Questions and answers on a nanobody against a RES domain-containing protein

Target, a bacterial RES domain-containing protein: MGEVWSRVSGSFYRAVNPAHQDAALRGSRLAGRYSKPNQRTLYLSSSPEGVDAAMIAHAQGRVDELVLLKFHVEAHNIVDLRDPAVLLVAGVNLAEAVAPWQDIVKNGGEPASWKVRRLEGLGATGLIDPSRKRPGRWHLTLFRWNSADAPRVALD
Starting binder, a nanobody, with both chains numbered sequentially: QVKLEESGGGLVQAGGSLRLSCAASGRTFSLFEMGWFRQTPGKERELVAAIILGSGVTHYADSVKGRFTISRDNAKSTVYLQMNSLKPEDTAVYYCAANGSNDLSEYWGPGTQVTVSS

Here is the predicted structure of the unmutated complex.
Amino acid sequence: MGEVWSRVSGSFYRAVNPAHQDAALRGSRLAGRYSKPNQRTLYLSSSPEGVDAAMIAHAQGRVDELVLLKFHVEAHNIVDLRDPAVLLVAGVNLAEAVAPWQDIVKNGGEPASWKVRRLEGLGATGLIDPSRKRPGRWHLTLFRWNSADAPRVALD
Amino acid sequence: QVKLEESGGGLVQAGGSLRLSCAASGRTFSLFEMGWFRQTPGKERELVAAIILGSGVTHYADSVKGRFTISRDNAKSTVYLQMNSLKPEDTAVYYCAANGSNDLSEYWGPGTQVTVSS
């Protein structure tokens, strides 16, 4: 079996209220595709377009508008779900990982994508998944960062 | 855009109660989940309670279970935090937070101070 771990270095994007930029670096504790409530997770887009474009399209700069933040990331032990060989070794069903999750959570259920979080227990610091809305783009999800032996994330 | 505004903070004696409100306003997005966070000087924000707006499913920090209740009024786009049996250690700035249809962005209110005197 080949490598299951990938290294990632580059620029990634997330949006937050201007007054709360430090909260963006601290990650989310609300429910997400790969996180239960209170499961600290940093969701990043490989592109500015993957973030809510309505907040930044015109650069109007209003106080109550979100701003796009750009982060430099250097990460290791990333599981790249775009690679079929990695999916096989990691035992991940890509269709379940990228399936719509929000309606299941809205109805009080647990989406199949939450099971992917088990990769953290196997040593993963995060994962890459393909963007369903923007083919060719992808997202980086970090389970831990800016701690000992963890990915480094810095605001540009 | 979504704007969050907290209200209901203030000074209260230990053992007392407060009810916080967070009204959401905006024109373009359905909110998915809302929650309350709190922060004391020099510490990171911690989750207090959260609610999935569609289902009403809730989550609480262990330190507040049995004392605090989060609820929603979807018609008013508002969530509430009923805080009972308040302790001095509950003193903090309480922030409302929300996410919408994607997890790459978050909305935060300006915060409301809660001070519990002994």
């Amino acid at each position: 079996m080949g490598e299951v771990w990938s290294r990632v270095s580059g620029s990634f994007y997330r949006a937050v209220n201007p007054a709360h930029q430090d909260a963006a670096l601290r990650g989310s504790r609300l429910a997400g595709r790969y996180s239960k409530p209170n499961q600290r997770t940093l969701y990043l887009s490989s592109s500015p377009e993957g973030v809510d474009a309505a907040m930044i399209a015109h650069a109007q700069g209003r106080v109550d508008e979100l701003v796009l933040l750009k982060f430099h990331v250097e990460a290791h032990n990333i599981v790249d779900l775009r690679d079929p060989a990695v999916l096989l070794v990691a035992g991940v069903n890509l269709a379940e990982a990228v399936a719509p999750w929000q309606d299941i959570v809205k109805n009080g259920g647990e989406p199949a994508s939450w099971k992917v979080r088990r990769l953290e227990g196997l040593g993963a610091t995060g994962l890459i998944d393909p963007s369903r809305k923007r083919p060719g783009r992808w997202h980086l999800t970090l389970f831990r960062w800016n701690s000992a032996d963890a990915p480094r994330v810095a605001l540009d | 855009q979504v704007k969050l505004e907290e209200s209901g903070g203030g000074l209260v004696q230990a053992g007392g109660s407060l009810r916080l409100s967070c009204a959401a306003s905006g024109r373009t997005f359905s909110l998915f989940e809302m929650g309350w966070f709190r922060q004391t000087p020099g510490k990171e924000r911690e989750l207090v309670a959260a609610i999935i707006l569609g289902s009403g499913v809730t989550h609480y920090a262990d330190s507040v279970k049995g004392r605090f209740t989060i609820s929603r009024d979807n018609a008013k786009s508002t969530v509430y935090l009923q805080m009972n049996s308040l302790k001095p250690e509950d003193t903090a700035v309480y922030y409302c937070a929300a996410n919408g249809s994607n997890d790459l962005s978050e909305y935060w209110g300006p915060g409301t101070q809660v001070t519990v005197s002994s």
Every structure and binding outcome here is a computer estimate drawn from predicted interfaces; nothing has been measured in the laboratory.

Problem: The current lead is the starting binder. Its Y107, in the third binding loop (CDR3), rests against L66 in a loop of the target. Say we engineered Y to H at position 107 into the binder. Gain, loss, or no real change in predicted binding?

Solution: Loss, and a large one by prediction. The model no longer settles on a reliable placement for the binder, so no new contacts can be read for H107. Histidine is smaller and more polar than tyrosine, which probably makes it a poorer partner for a greasy leucine. The lead is unchanged.

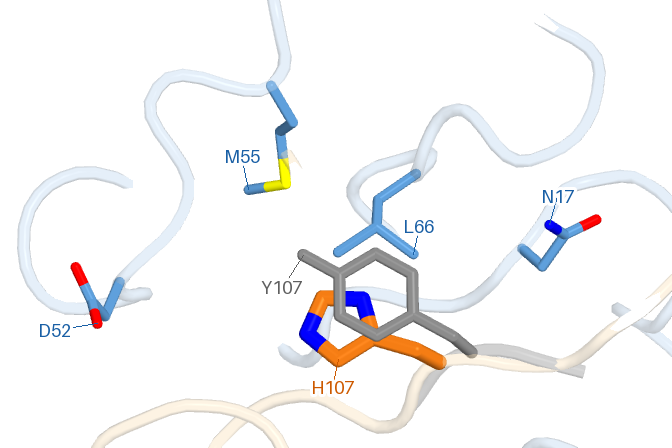
Close-up of Y to H at position 107, with the old side chain gray, the new one orange and target residues N17, D52, M55 and L66 blue. Here and below, any dashes link polar atoms that lie close in one sampled model; the description keeps to bonds found in a majority of the models.

Problem: H59 of the binder, in CDR2, sits against P37 and N38 in a target loop. Is the interaction with the target likely to be reinforced by H to S at position 59?

Solution: No, it is likely undermined; predicted binding is plainly worse. S59 keeps only a faint contact with the target's P37 and none with N38. Away from the mutation, the binder's S105 also loses its contact with the target's A15. Serine is much smaller than histidine, so it probably leaves this patch poorly covered. The lead stays as it was.

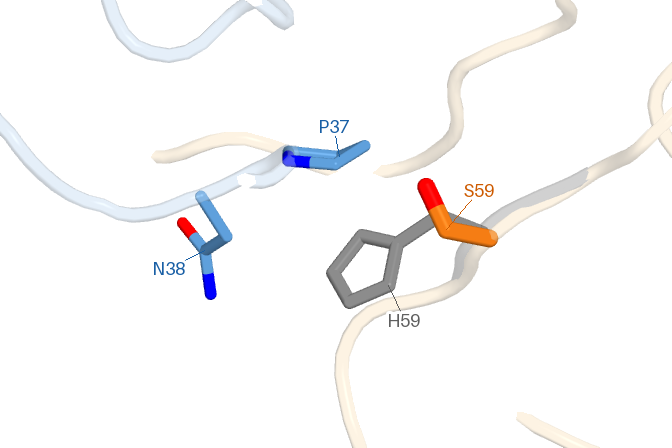
Close-up of H to S at position 59, with target residues P37 and N38.

Problem: This variant carries two mutations, E to S at position 33 in CDR1 and L to P at position 104 in CDR3. E33 touches the target's L30, and its side chain hydrogen-bonds to the backbone of A31. L104 shares a backbone-to-backbone hydrogen bond with the target's A15 and nestles among Y43, L44, S45 and V51. Give me a call on the pair: keep, cut, or indifferent?

Solution: Cut; predicted binding worsens by a large margin. The modelled complex loses its reliable arrangement, so neither new residue has contacts worth reading. Both replacements are smaller than the residues they displace and may fill less of the interface, but the pair cannot be split into separate effects. The lead does not change.

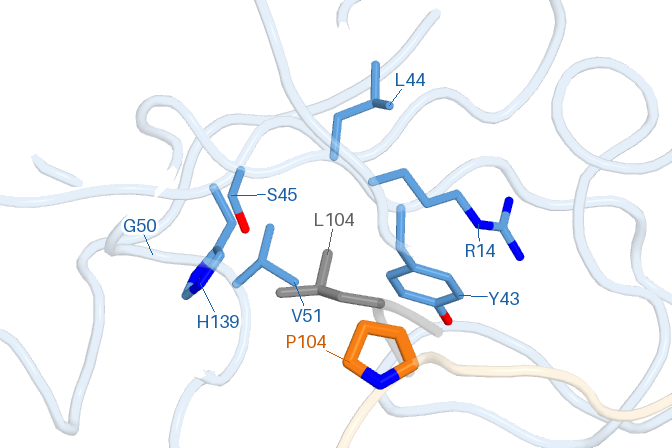
Close-up of L to P at position 104, with target residues R14, Y43, L44, S45, G50, V51 and H139.

Problem: Two CDR3 mutations come together, N to V at position 99 and Y to W at position 107. N99 touches the target's L30 and hydrogen-bonds through its side chain to the backbone of A31. Y107 lies on the target's L66. Please excuse the basic question, but what does this pair do to predicted affinity for the target?

Solution: It reduces it, plainly. V99 still touches L30 but no longer bonds to A31, while W107 stays on L66. The binder's E33 picks up a contact with A31. Valine's side chain cannot hydrogen-bond, which may account for part of the loss, though the share due to W107 is unknown. The lead is kept.

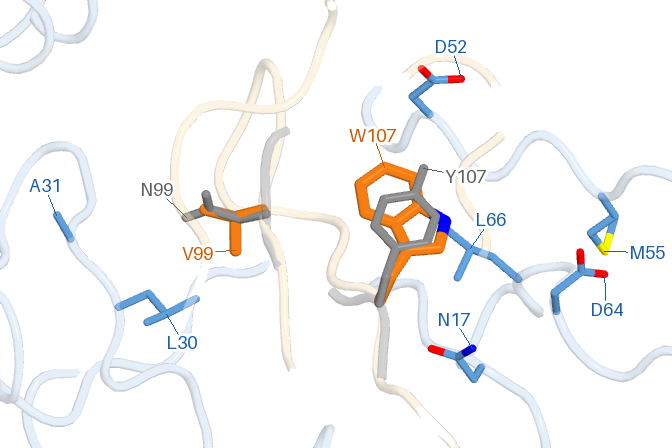
Close-up of Y to W at position 107 and N to V at position 99, with target residues N17, L30, A31, D52, M55, D64 and L66.

Problem: D103, in CDR3, makes a backbone hydrogen bond to the target's R14, lies against G32 and Y43, and uses its side chain to hydrogen-bond to the backbone of R33. Say we engineered D to F at position 103 into the binder. Gain, loss, or no real change in predicted binding?

Solution: Loss, a plain one by prediction. F103 keeps the backbone bond to R14 and now lies against the target's R33, Y43 and W101. The binder's L104 also reaches H139. Phenylalanine gains contact area but cannot make the side-chain hydrogen bond to R33, and the trade appears unfavorable. The lead stands.

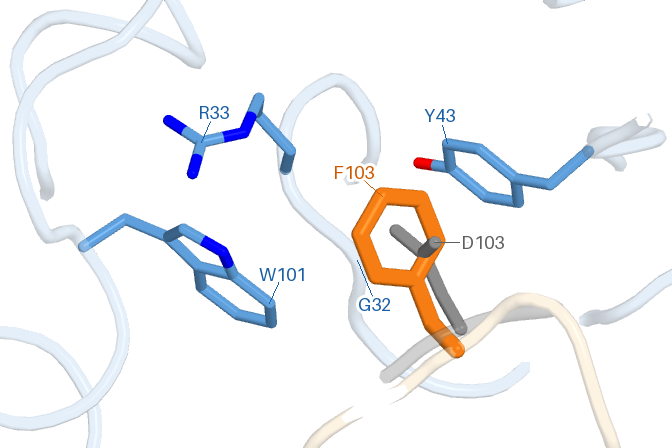
Close-up of D to F at position 103, with target residues G32, R33, Y43 and W101.

Problem: Two mutations are made together, I to L at position 52 in CDR2 and S to A at position 105 in CDR3. I52 touches the target's V105, and the binder's S105 touches the target's A15. Is the interaction with the target likely to be reinforced by this pair?

Solution: No, it is likely undermined, and by a large margin. The model finds no dependable placement for this variant, so the new contacts cannot be read. Both swaps look mild on paper, and the contacts do not explain so heavy a predicted loss. Nor can it be pinned on either residue. The lead is unchanged.

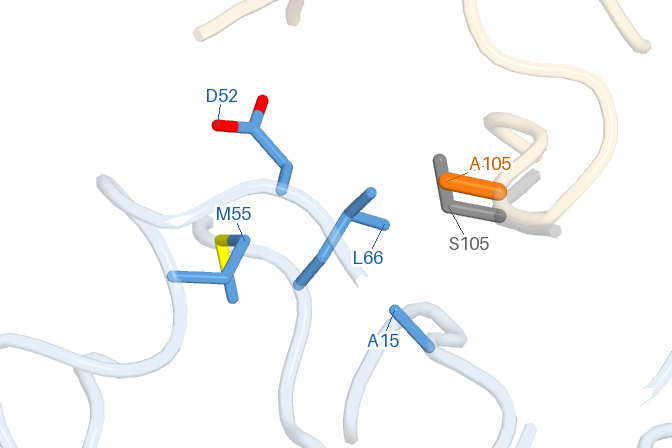
Close-up of S to A at position 105, with target residues A15, D52, M55 and L66.

Problem: E106, in CDR3, forms a salt bridge with the target's R14, shares a backbone-to-backbone hydrogen bond with A15, and touches S28. Give me a call on E to Y at position 106: keep, cut, or indifferent?

Solution: Cut; predicted binding is plainly worse. Y106 spreads over the target's R14, G27, S28 and Y43, but its bond with A15 is gone. So are the backbone bonds from the binder's S55 to K106, D103 to R14 and L104 to A15. Small contacts appear from I52 to K106 and V57 to G108. Neutral tyrosine cannot form a salt bridge with R14, a likely part of the cost. The lead remains.

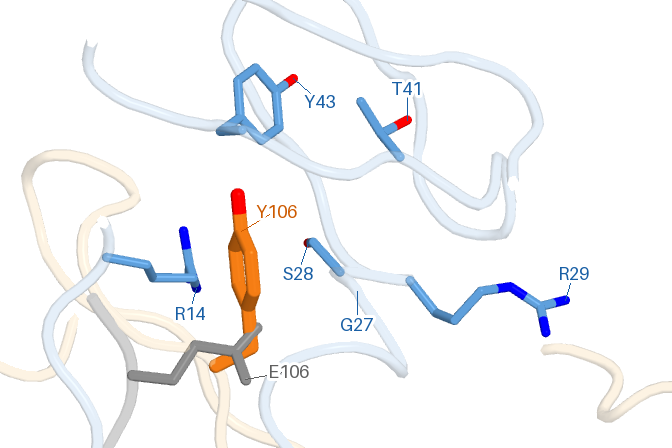
Close-up of E to Y at position 106, with target residues R14, G27, S28, R29, T41 and Y43.

Problem: Two mutations arrive together, E to M at position 33 and D to T at position 103. E33 touches the target's L30 and bonds through its side chain to the backbone of A31. D103 bonds to R14 through its backbone and to the backbone of R33 through its side chain, and lies against G32 and Y43. Please excuse the basic question, but what does this pair do to predicted affinity for the target?

Solution: It leaves it about where it was. M33 lies against the target's L30, A31 and P37. T103 keeps the backbone bond to R14 and touches Y43 and W101. Both side-chain hydrogen bonds are lost, and the larger nonpolar surface of methionine may offset that, though the two effects are not separated. With no predicted gain, the lead stays in place.

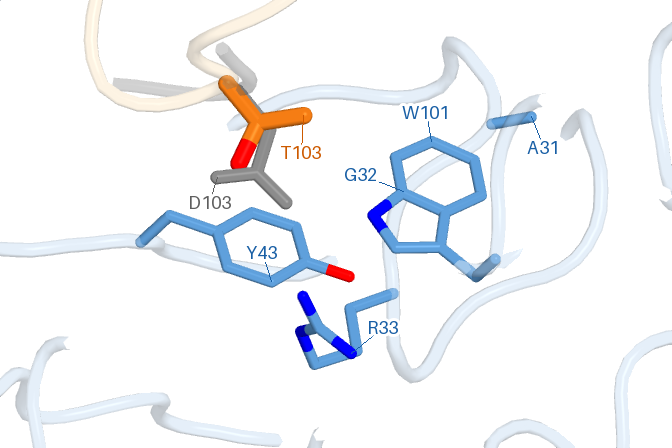
Close-up of D to T at position 103, with target residues A31, G32, R33, Y43 and W101.

Problem: F32, in CDR1, lies against W101, Q102, V105 and K106, all on helices of the target. Say we engineered F to L at position 32 into the binder. Gain, loss, or no real change in predicted binding?

Solution: Gain, a plain one by prediction. L32 still touches the target's W101, V105 and K106, giving up only Q102. Elsewhere, the binder's Q1 reaches H58 and I52 reaches K106. Leucine is smaller but still nonpolar, so it may suit this mostly greasy patch with less crowding. This variant becomes the current lead, and L32 is carried forward.

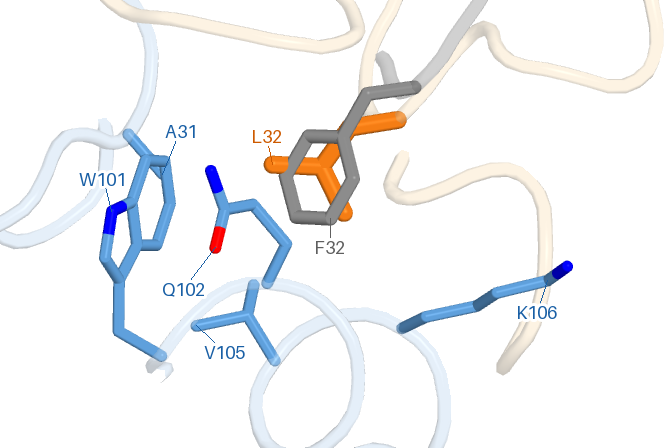
Close-up of F to L at position 32, with target residues A31, W101, Q102, V105 and K106.

Problem: Two mutations are combined, L to Y at position 32 and E to M at position 106. In the current lead, L32 touches the target's W101, V105 and K106, and E106 holds a salt bridge with R14. Is the interaction with the target likely to be reinforced by this pair?

Solution: No, it is likely undermined, to a plain degree. Y32 gains a side-chain hydrogen bond to the backbone of A31 and touches W101 and K106, but not V105. M106 has a backbone-to-backbone bond with A15 and touches S28 and L30. The binder's S101 gains a bond to D52, while Q1 loses H58. Uncharged methionine cannot pair with R14, which may contribute, but the mutations are not separated. The lead keeps L32 and E106.

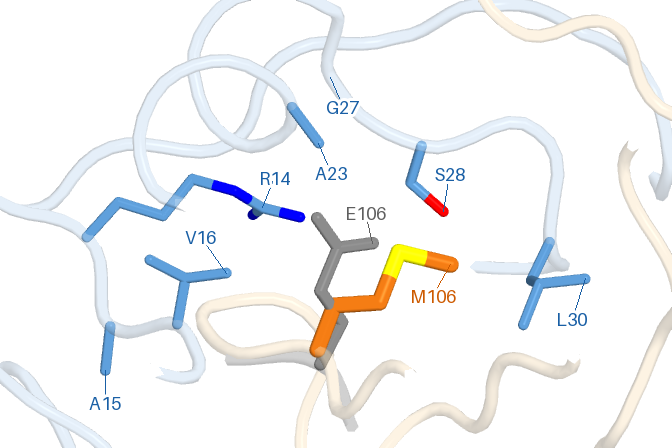
Close-up of E to M at position 106, with target residues R14, A15, V16, A23, G27, S28 and L30.

Problem: Two neighbors in CDR3 change together, L to Y at position 104 and S to Q at position 105. L104 shares a backbone-to-backbone bond with the target's A15 and lies among Y43, L44 and S45. The binder's S105 touches A15. Give me a call on the pair: keep, cut, or indifferent?

Solution: Cut; predicted binding is plainly worse. Y104 touches only the target's Y43, and Q105 just grazes A15. The binder's Y107 loses L66 and W108 loses its backbone bond to N17, while R45 and E106 each gain a bond to R29. Both new side chains are larger than the old ones and may fit poorly here, though their shares are unknown. The lead is unchanged.

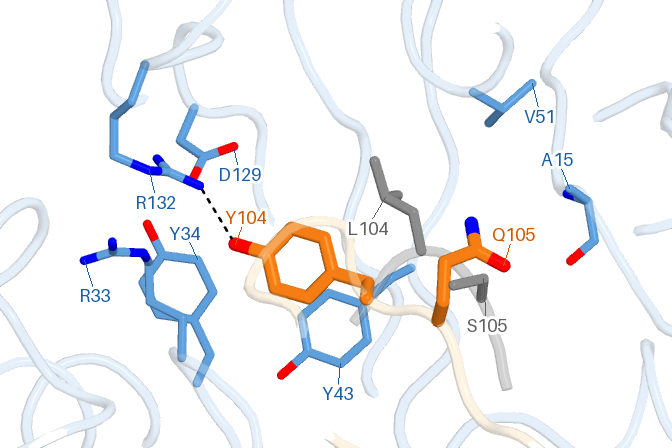
Close-up of L to Y at position 104 and S to Q at position 105, with target residues A15, R33, Y34, Y43, V51, D129 and R132.

Problem: G54, in CDR2, has only a glancing contact with the target's K106. Please excuse the basic question, but what does G to S at position 54 do to predicted affinity for the target?

Solution: It reduces it, plainly. Yet S54 itself touches K106 more fully and hydrogen-bonds through its side chain to that residue's backbone. The binder's E106 also gains bonds to the backbones of R29 and L30, and R45 gains one to R29. Against that, Q1 loses H58, R45 loses its bond to H20, and D103 loses its backbone bond to R14. The local contacts do not explain the drop; the distant losses might. The lead keeps G54.

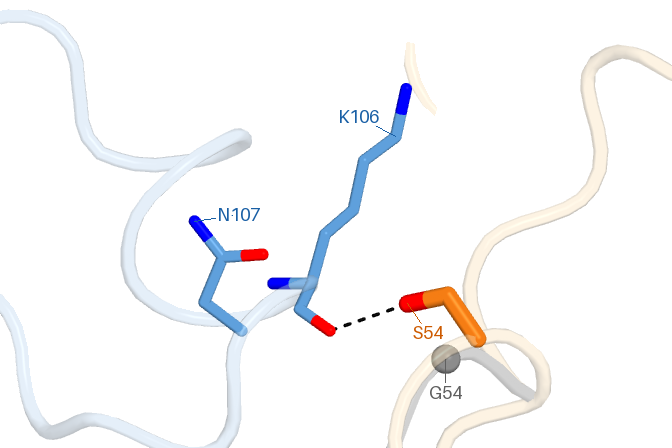
Close-up of G to S at position 54, with target residues K106 and N107.

Problem: L104 again, still bonded backbone to backbone with the target's A15 and lying among Y43, L44 and S45. Say we engineered L to M at position 104 into the binder. Gain, loss, or no real change in predicted binding?

Solution: Loss, a plain one by prediction. M104 keeps every one of those contacts and adds H139. The only loss listed elsewhere is the binder's Q1 letting go of H58. The contacts therefore give no clear reason for the result, beyond a hint that this pocket is particular about side-chain shape. The lead keeps L104.

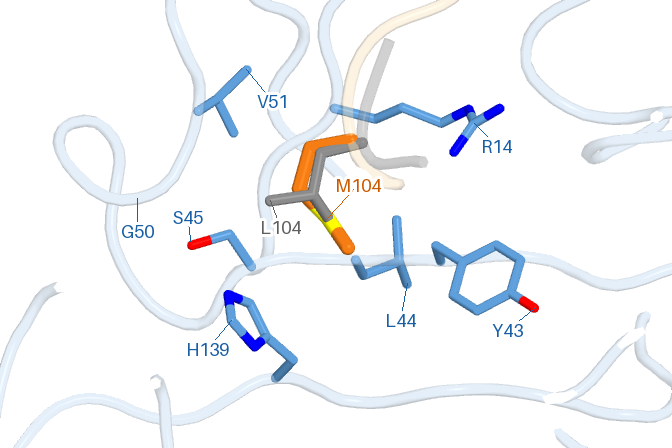
Close-up of L to M at position 104, with target residues R14, Y43, L44, S45, G50, V51 and H139.

Problem: G to S at position 54 returns, now joined by N to K at position 99. G54 barely meets the target's K106. N99 touches L30 and hydrogen-bonds through its side chain to the backbone of A31. Is the interaction with the target likely to be reinforced by this pair?

Solution: Yes, likely reinforced, to a plain degree. S54 again bonds to the backbone of K106 and touches that residue. K99 keeps both of asparagine's contacts, with L30 and A31. Because S54 alone is predicted to hurt, K99 seems to matter to the gain, but it has not been tried alone and the contacts do not show how it helps. This variant becomes the current lead, carrying S54 and K99 forward.

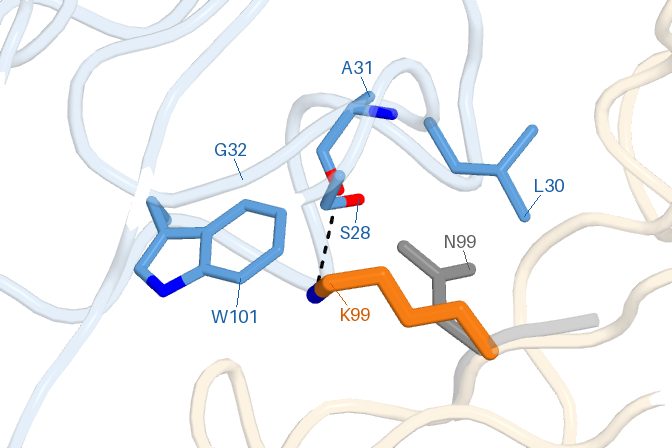
Close-up of N to K at position 99, with target residues S28, L30, A31, G32 and W101.

Problem: Two CDR3 mutations come together, D to S at position 103 and E to I at position 106. D103 bonds to the target's R14 through its backbone and to the backbone of R33 through its side chain, and touches G32 and Y43. E106 now touches and hydrogen-bonds to S28. Give me a call on the pair: keep, cut, or indifferent?

Solution: Cut; predicted binding worsens by a large margin. The model gives no trustworthy arrangement, so the new contacts cannot be read. The pair removes two negative charges from a region near the target's R14 and R33, a plausible cause, but neither mutation can be blamed alone. The lead stays the same.

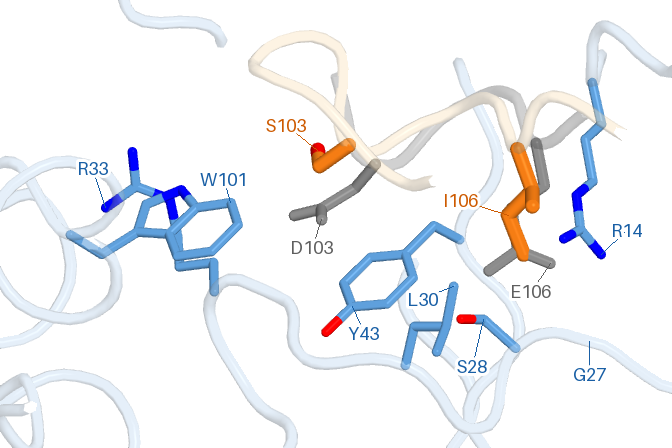
Close-up of E to I at position 106 and D to S at position 103, with target residues R14, G27, S28, L30, R33, Y43 and W101.

Problem: Y107 still rests on the target's L66. Please excuse the basic question, but what does Y to L at position 107 do to predicted affinity for the target?

Solution: It raises it, plainly. L107 keeps the contact with L66. Around it, the binder's Q1 reaches D64, L47 reaches R29 and N102 reaches A54, while L32 lets go of V105. Leucine lacks tyrosine's polar group, so it is probably a better match for another leucine. This variant becomes the current lead, with L107 carried forward.

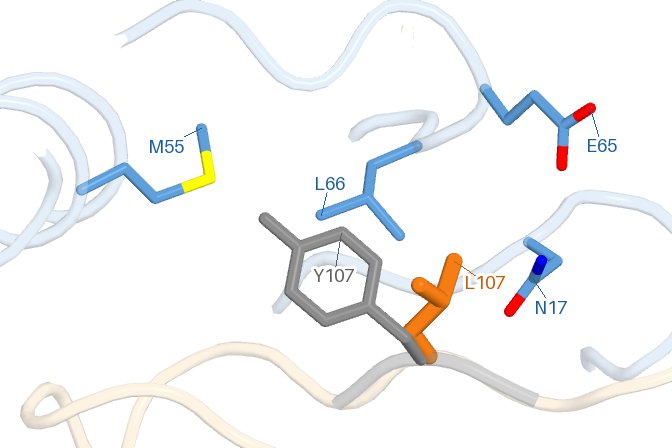
Close-up of Y to L at position 107, with target residues N17, M55, E65 and L66.

Problem: S55, in CDR2, shares a backbone-to-backbone hydrogen bond with the target's K106 and touches N107. Say we engineered S to L at position 55 into the binder. Gain, loss, or no real change in predicted binding?

Solution: Loss, a plain one by prediction. L55 touches both K106 and N107, but the backbone bond to K106 disappears. The binder's E106 regains its salt bridge with R14, and N102 loses A54. Leucine is bulkier than serine and nonpolar, so it may sit awkwardly beside these polar residues. The lead keeps S55.

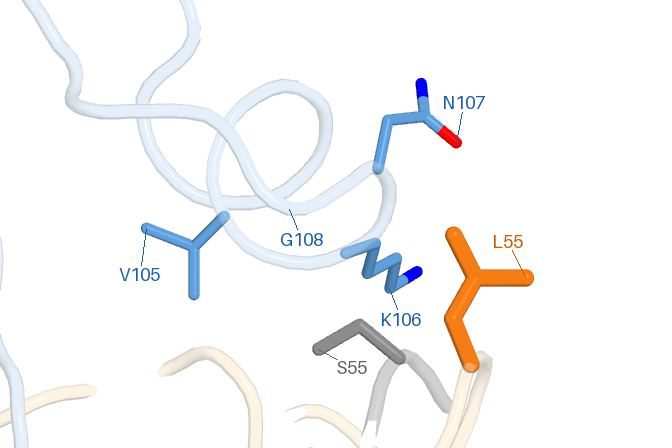
Close-up of S to L at position 55, with target residues V105, K106, N107 and G108.

Problem: F29, in CDR1, has no lasting contact with the target. Is the interaction with the target likely to be reinforced by F to S at position 29?

Solution: No, it is likely left as is. S29 makes no lasting contact either. The binder's K3 gains E65, while Q1 loses D64 and E106 loses its backbone bond with A15. A position that does not touch the target has little direct say in binding, which fits the flat prediction. The lead stays as it was.

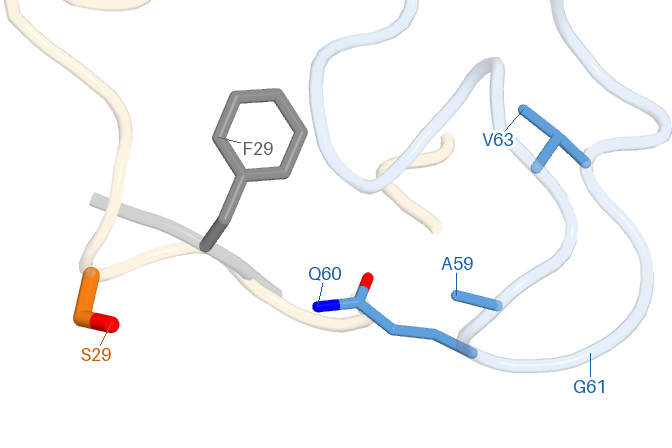
Close-up of F to S at position 29, with target residues A59, Q60, G61 and V63.

The best design overall is therefore the variant that introduced L107. It differs from the starting binder by F to L at position 32, G to S at position 54, N to K at position 99 and Y to L at position 107, and its predicted binding is far better than the start.

Best design: QVKLEESGGGLVQAGGSLRLSCAASGRTFSLLEMGWFRQTPGKERELVAAIILSSGVTHYADSVKGRFTISRDNAKSTVYLQMNSLKPEDTAVYYCAAKGSNDLSELWGPGTQVTVSS

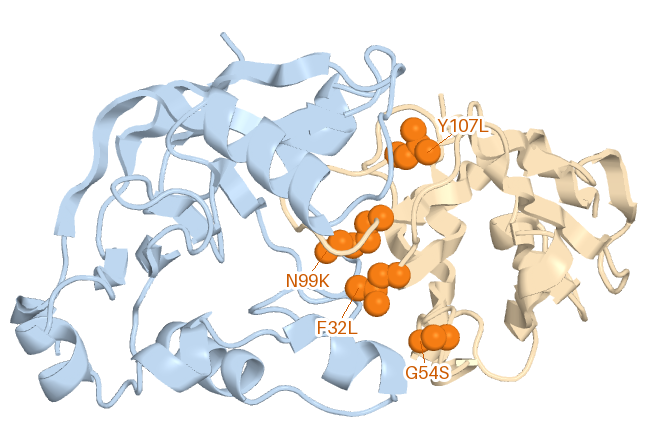
The whole final complex, with the target pale blue, the binder pale orange and the side chains that differ from the start shown as orange spheres.

What does this target want from a binder? The predictions favor a CDR3 that carries much of the interface. Position 104 wants leucine among the target's Y43, L44 and S45: methionine alone is predicted to be worse, and proline and tyrosine fare badly in pairs. Position 107 wants a nonpolar side chain on L66, with leucine favored over tyrosine and histidine strongly disfavored; tryptophan was seen only in a losing pair.

Acids are favored at 103 and 106, near the target's R14 and R33. Phenylalanine at 103 and tyrosine at 106 are each predicted to hurt alone. Threonine at 103 is tolerated alongside M33, so the acid there may not be essential.

In CDR1, leucine is favored over phenylalanine at 32, against W101 and K106. In CDR2, histidine at 59 covers P37 and N38 better than serine, and position 55 favors small serine over leucine. Lysine at 99 and serine at 54 are favored as a pair, since serine alone is predicted to hurt. Positions 52 and 105 are best left alone until their mutations are tested singly, and position 29 seems to matter little.

The general advice is to match greasy with greasy, keep acids near the arginines, and avoid bulk where a small residue holds a backbone bond. New contacts alone are a poor guide, since several variants gain them and are still predicted to bind worse.